# Mutating a nanobody against an Arc family DNA-binding protein

Target, an Arc family DNA-binding protein from Pseudomonas: MSDRHVLPPYSLRMTAELRQMLEDSAGKTKRSLNAEIIARLEESFRPRTLDEVESAKTQELGKELATLSIESFRLNQLMDDLLEKAKTPLNEEDTAELESLVVHVAEKIGKVERTKHQKLMALELLKR

Starting nanobody, numbered sequentially along the chain: EVQLVESGGGLVQAGGSLRLSCVASGIITDDNEMAWYRQPPGNERDWVATIIRKYEVYADSVKGRFTVSRDNAKNTLYLQMNSLEPEDTATYYCWDDDREIWGQGTLVTVSS

This is the structural model for those sequences.
Amino acid sequence: MSDRHVLPPYSLRMTAELRQMLEDSAGKTKRSLNAEIIARLEESFRPRTLDEVESAKTQELGKELATLSIESFRLNQLMDDLLEKAKTPLNEEDTAELESLVVHVAEKIGKVERTKHQKLMALELLKR
Amino acid sequence: EVQLVESGGGLVQAGGSLRLSCVASGIITDDNEMAWYRQPPGNERDWVATIIRKYEVYADSVKGRFTVSRDNAKNTLYLQMNSLEPEDTATYYCWDDDREIWGQGTLVTVSS
């Protein structure tokens, strides 16, 4: 005589909070608690679509570009101030410090702009 | 490894003053480029002031009202904020550019 129960039961423990969330969701979708749990587990194993991956990457690149733009603004403001101070240095030591800082800040600006360019190009490729 | 901890935020009326502190758990020196940033509620983080060696640079919106300074013996960066305006309301963050680390922030609320 064949068993009409294809799948044996499995005892699952969960927090009261998780149980409540699942029961609320099952009520909204008009499914049993078991059906709701199974549907969510099956969804968790679904491979992500290419569109979903690209959208997440695009958003991440956008945030990185915004951060780099703020850094570029700060470094350019610092450069402008150092160059203004260099017009009226206090003494020979001050002149040497300002020259050193101008070179240092110029190198930082270059790094930021190269990184921005690389990320902008990556973003353009995703827009295909 | 190195951590930055800001303090001194709070509620103040427009026209008032506050001094923020940022204590580093490691050694800071004059060669460290350090900065203050702020993030108004619901907005992006904005640059406020930078200090490196004896040079101080300020965003136009705070120039003349805010002063950045540091005490290397105490590993502490300061921001003296005077003539506060409601637009200065934000969470203020300390930034160490050389180590690329942020503090956790301190909330400043300026009421009119």

Every structure and effect described here comes from a computer model of the interface, not from measurement.

## Trial 1: Y55F

Basically, Y55F pushes predicted binding downward. In the starting nanobody, our first working design, Y55 of CDR2 lies against the target's L82, K85, L98 and L101 and hydrogen-bonds to its D94. Phenylalanine keeps the ring but yields no reliable pose, suggesting that the hydroxyl matters.

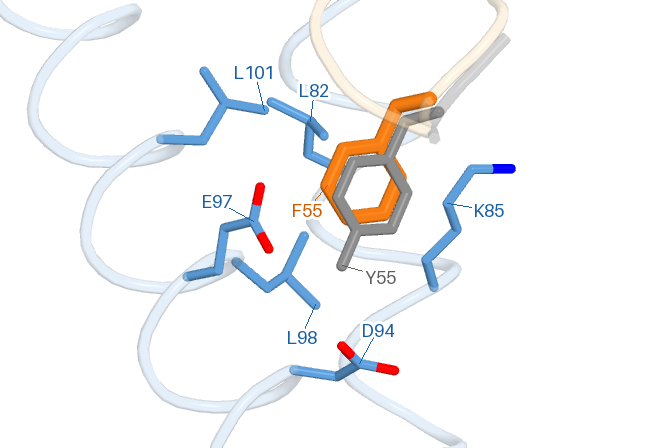
Y55F near the target's L82, K85, D94 and L101, with the old side chain gray, the new one orange and target residues blue. In every panel, a dashed line is a polar contact in that particular model; the description keeps to bonds found in a majority of the models.

## Trial 2: Y55S

The predicted effect of Y55S, judged against the working design, is a reduction in binding. Serine offers a hydroxyl but is probably too short to cover the target's leucines, and the complex is again uncertain. The site seems to favor ring and hydroxyl together.

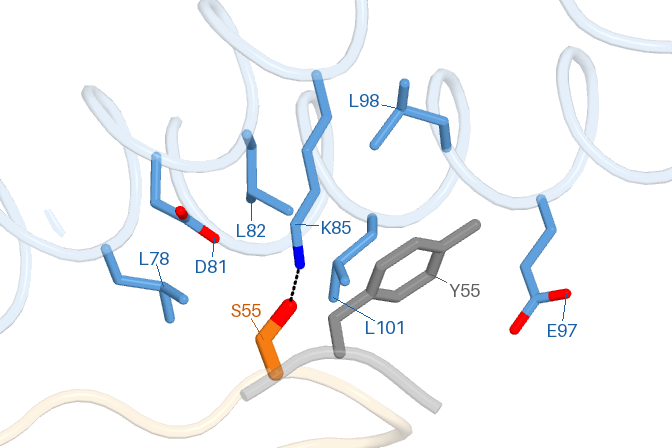
Y55S beside the target's L82, K85, L98 and L101.

## Trial 3: K54R + Y55F + V57M

What K54R + Y55F + V57M does, basically, is reduce modelled binding. Beforehand, K54 forms a salt bridge with the target's D94, and V57 rests on its L78 and D81. No dependable pose emerges. Y55F is unfavorable alone, so we learn little about its companions.

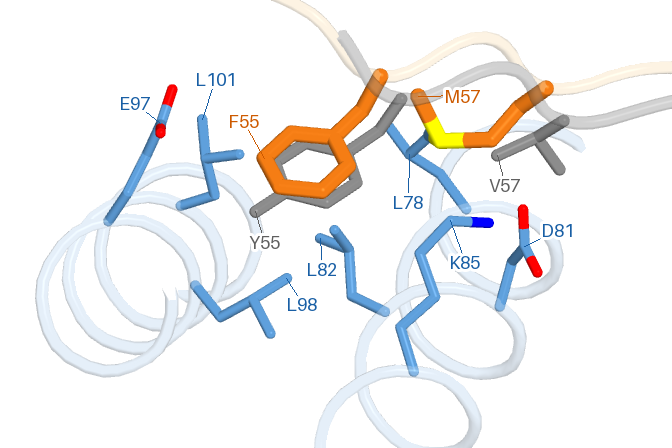
Y55F and V57M with the target's L78, D81, L82 and K85.

## Trial 4: N32Q + R53G + Y55F

Introducing N32Q + R53G + Y55F is expected to lower binding. N32 in CDR1 has no stable contact to lose, whereas glycine removes the side chain that R53 lays against the target's L101. The variant cannot be placed reliably, and Y55F again clouds the interpretation.

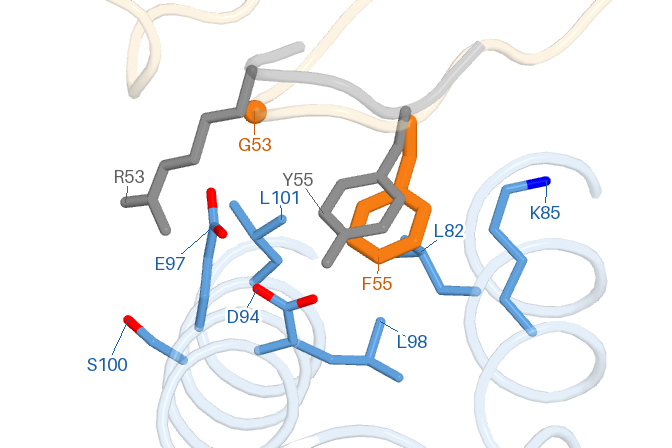
Y55F and R53G near the target's D94, E97, L98 and L101.

## Trial 5: I52V

Basically, I52V pushes predicted binding upward. I52 in CDR2 touches the target's L101, while the smaller valine meets both L78 and L101, perhaps letting the loop settle more snugly. The nanobody's T50 also gains contact with the target's R74. Two hydrogen bonds disappear, from Y37 to the target's E71 and from Y55 to its D94, so neither seems essential. I52V joins the working design.

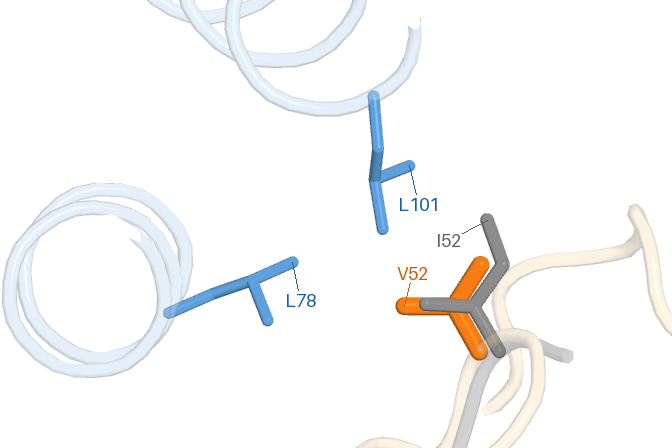
I52V beside the target's L78 and L101.

## Trial 6: A35G + K54Y + Y55F

The computed effect of A35G + K54Y + Y55F is a large reduction in binding. A35 only grazes the target's R74, but K54Y removes the charge that pairs with its D94, and Y55 loses its hydroxyl. With no trustworthy pose, we cannot divide the cost among them.

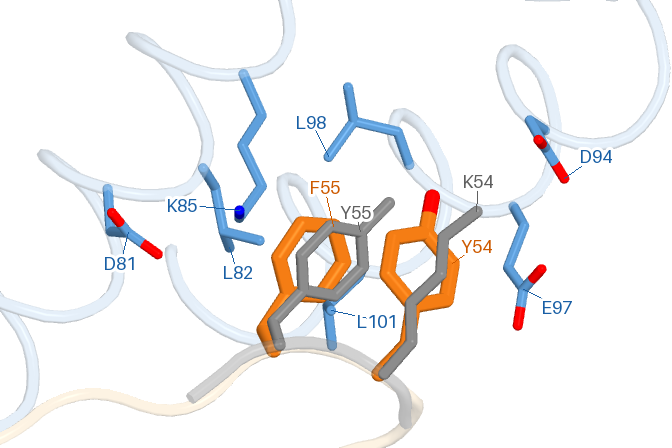
Y55F and K54Y near the target's K85, D94, E97 and L98.

## Trial 7: R53N

What R53N does, basically, is reduce predicted binding. In the working design, R53 now forms a salt bridge with the target's E97. Neutral asparagine still touches E97 but cannot pair with its charge, which probably explains the decline. The nanobody's T50 also loses contact with the target's R74.

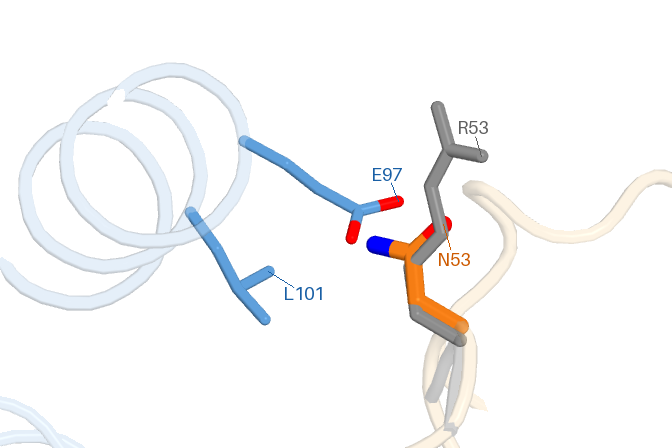
R53N with the target's E97 and L101.

## Trial 8: R53H + K54R

Introducing R53H + K54R is expected to lower binding sharply. R53 and K54 pair with the target's E97 and D94, respectively, and the variant has no reliable pose. Arginine preserves the charge at 54, so the shorter, mostly neutral histidine is the likelier cause, though it is not tested alone.

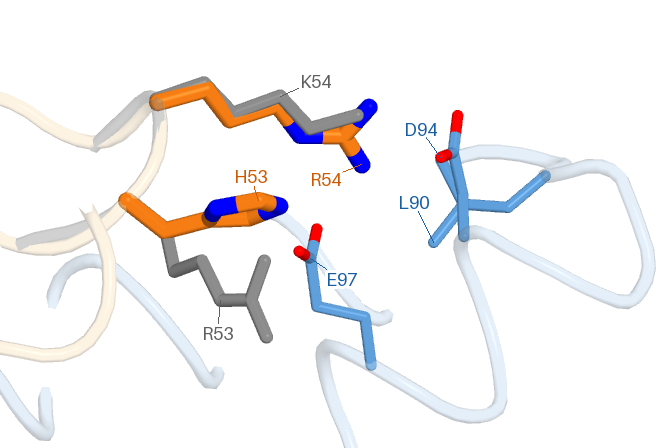
R53H and K54R, laid onto the earlier design's pose, near the target's D94 and E97.

## Trial 9: E33L + K54R + E56A

Basically, E33L + K54R + E56A pushes predicted binding far upward. E33 in CDR1 forms salt bridges with the target's R74 and K108 and touches its L78. Leucine instead lies against L75 and K108, whose long carbon chain can suit a nonpolar neighbor. R54 bridges both of the target's acids, D94 and E97, where lysine reaches only D94. Position 56 merely brushes the target's D81 before and after.

Elsewhere, the nanobody's T50 gains a hydrogen bond to the target's R74, and R53 regains contact with L101. The nanobody's D97 trades its salt bridge with the target's K108 for a backbone hydrogen bond and escapes the like charge of E71. No mutation can be credited alone, and all three enter the working design.

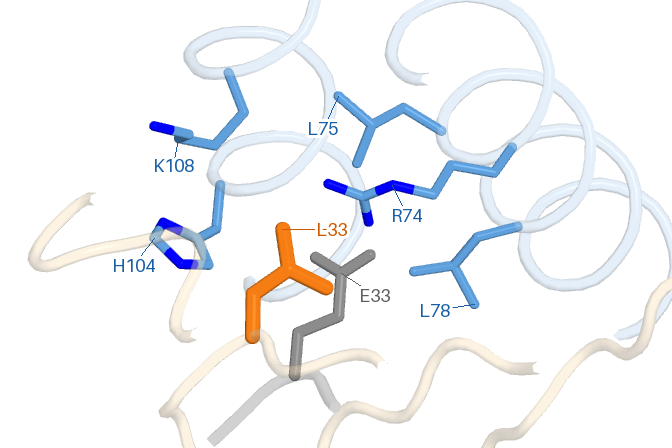
E33L among the target's R74, L75, L78, H104 and K108.

## Trial 10: D31S + N32D

The predicted effect of D31S + N32D, judged against the working design, is an improvement in binding. D31 in CDR1 skims the target's L101 and H104, and serine skims only H104. Position 32 has no stable contact either way. These contacts do not explain the gain, but both mutations are carried forward.

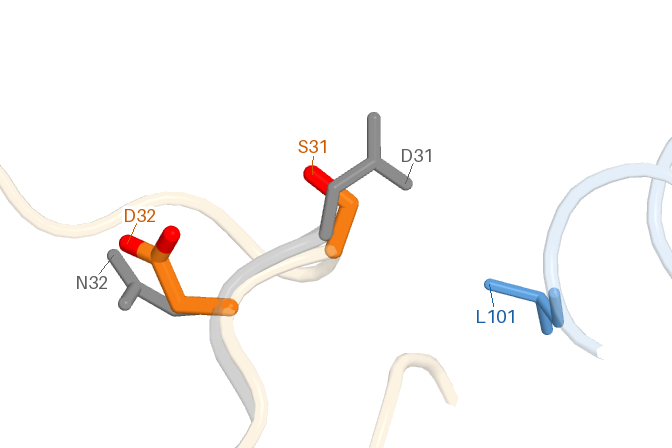
D31S and N32D near the target's L101.

## Trial 11: T50S + R53Y + D97Y

What T50S + R53Y + D97Y does, basically, is reduce modelled binding greatly. T50 and the CDR3 residue D97 both engage the target's R74, by a hydrogen bond and a salt bridge, while R53 pairs with its E97. The pose becomes uncertain, plausibly because the tyrosines remove two charge pairs at once.

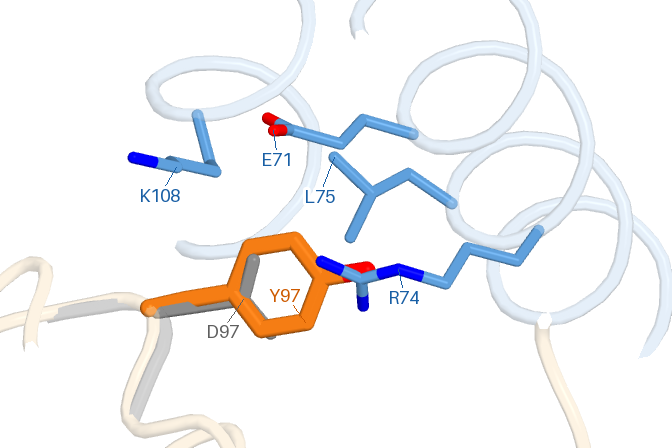
D97Y, laid onto the earlier design's pose, with the target's E71, R74 and K108.

## Trial 12: T50D + R54M + Y55R

Introducing T50D + R54M + Y55R is expected to lower binding steeply. D50 replaces a hydrogen bond to the target's R74 with a salt bridge, but M54 loses the bridges to D94 and E97. R55 gives up tyrosine's contacts with three target leucines and its hydrogen bond, now to E97, and puts a positive charge beside the target's K85. The new pairing at 50 apparently cannot offset these losses.

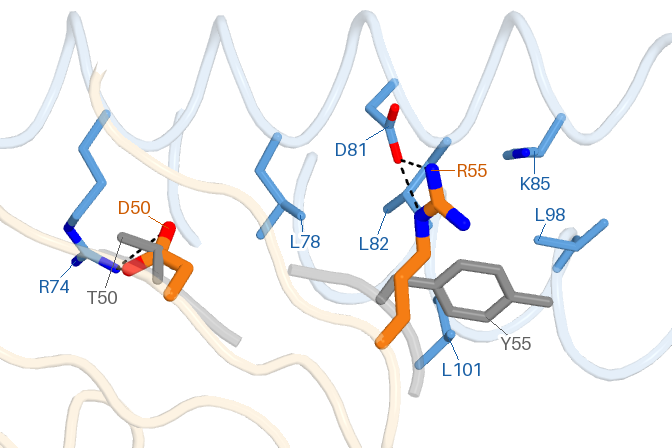
Y55R and T50D with the target's R74, L82, K85 and L98.

## Trial 13: V52A + Y55R + D98Y

Basically, V52A + Y55R + D98Y pushes predicted binding far downward. V52 and Y55 cover the target's leucine patch, and D98 in CDR3 hydrogen-bonds to its H104. No convincing pose remains. Less nonpolar surface against the leucines is a possible cause, but the mutations cannot be separated.

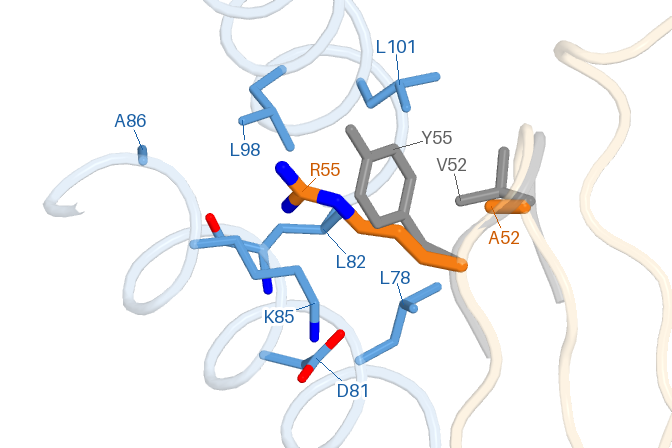
Y55R and V52A, laid onto the earlier design's pose, near the target's L78, L82, K85 and L101.

## Trial 14: L33G + V52A + D97E

The computed effect of L33G + V52A + D97E is a large reduction in binding. Glycine loses L33's contacts with the target's L75, H104 and K108, while A52 still reaches L78 and L101. The longer glutamate at 97 keeps the salt bridge to the target's R74, but approaches its negative E71 and loses the backbone bond to K108. Lost packing and charge repulsion may both contribute.

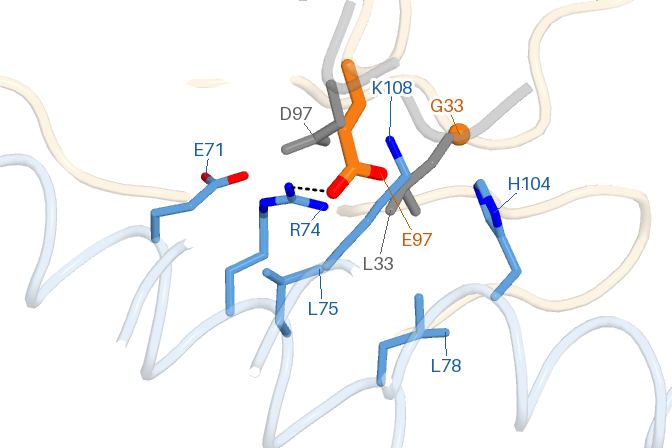
D97E and L33G near the target's E71, R74, L75 and K108.

## Trial 15: T50V + Y55G + W95R

What T50V + Y55G + W95R does, basically, is reduce predicted binding severely. Valine lacks the hydroxyl that T50 offers the target's R74, and glycine removes the entire Y55 side chain. W95 in CDR3 has only glancing contact with the target's E71 and R74. The pose is unreliable, in keeping with the apparent importance of Y55.

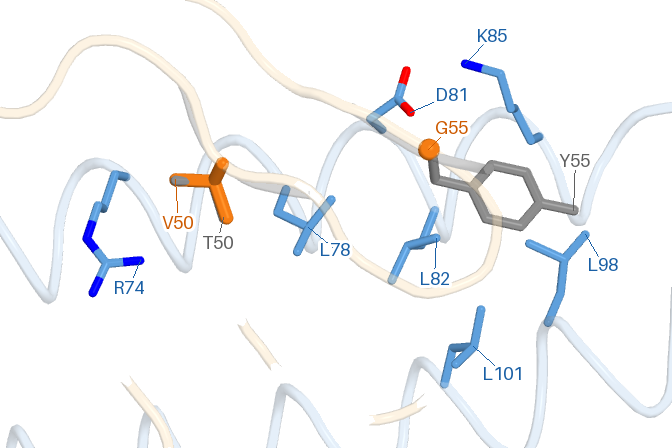
Y55G and T50V, laid onto the earlier design's pose, with the target's R74, L82, L98 and L101.

## Trial 16: L33F

Introducing L33F is expected to lower binding substantially. Leucine meets the target's L75, H104 and K108, whereas phenylalanine meets L78 and K108. The nanobody's Y37 loses its packing against the target's R74, and the hydrogen bonds from T50 to R74 and from D97 to K108 vanish. The ring is probably too bulky to fit without disturbing its neighbors.

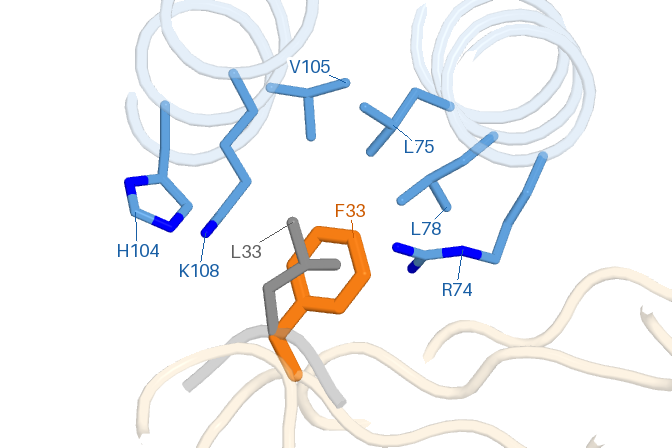
L33F among the target's R74, L75, L78, H104 and K108.

## What this target wants from a binder

The best design, from trial 10, carries D31S + N32D + E33L + I52V + K54R + E56A. It has a confidently modelled interface and is predicted to bind far better than the start.

Final nanobody: EVQLVESGGGLVQAGGSLRLSCVASGIITDSDLMAWYRQPPGNERDWVATIVRRYAVYADSVKGRFTVSRDNAKNTLYLQMNSLEPEDTATYYCWDDDREIWGQGTLVTVSS

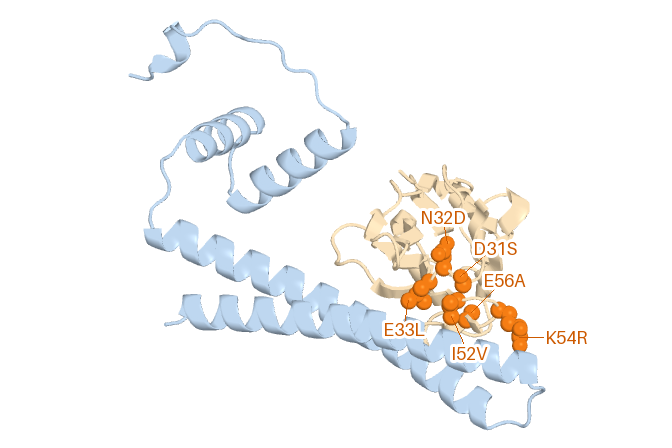
The final complex, with the target pale blue, the nanobody pale orange and side chains that differ from the start as orange spheres.

The predictions favor nonpolar side chains of fitting size against the target's helices: valine at nanobody position 52 for L78 and L101, and leucine at 33 for L75, H104 and K108. Tyrosine at 55 covers the target's L82, K85, L98 and L101, and every variant replacing it fares worse. The nanobody's V57 and framework W47 extend this packing.

Around that core, the models favor complementary polar groups. Arginines at 53 and 54 face the target's D94 and E97. The nanobody's Y37, T50 and D97 engage the target's R74, while D98 meets its H104 and E100 pairs with its K108 and K111.

The predictions argue against replacing Y55, removing the charge at 53 or putting phenylalanine at 33. Less certainly, because these changes come only in combinations, they also disfavor a neutral residue at 54, glycine at 33, and like charges beside the target's E71 or K85.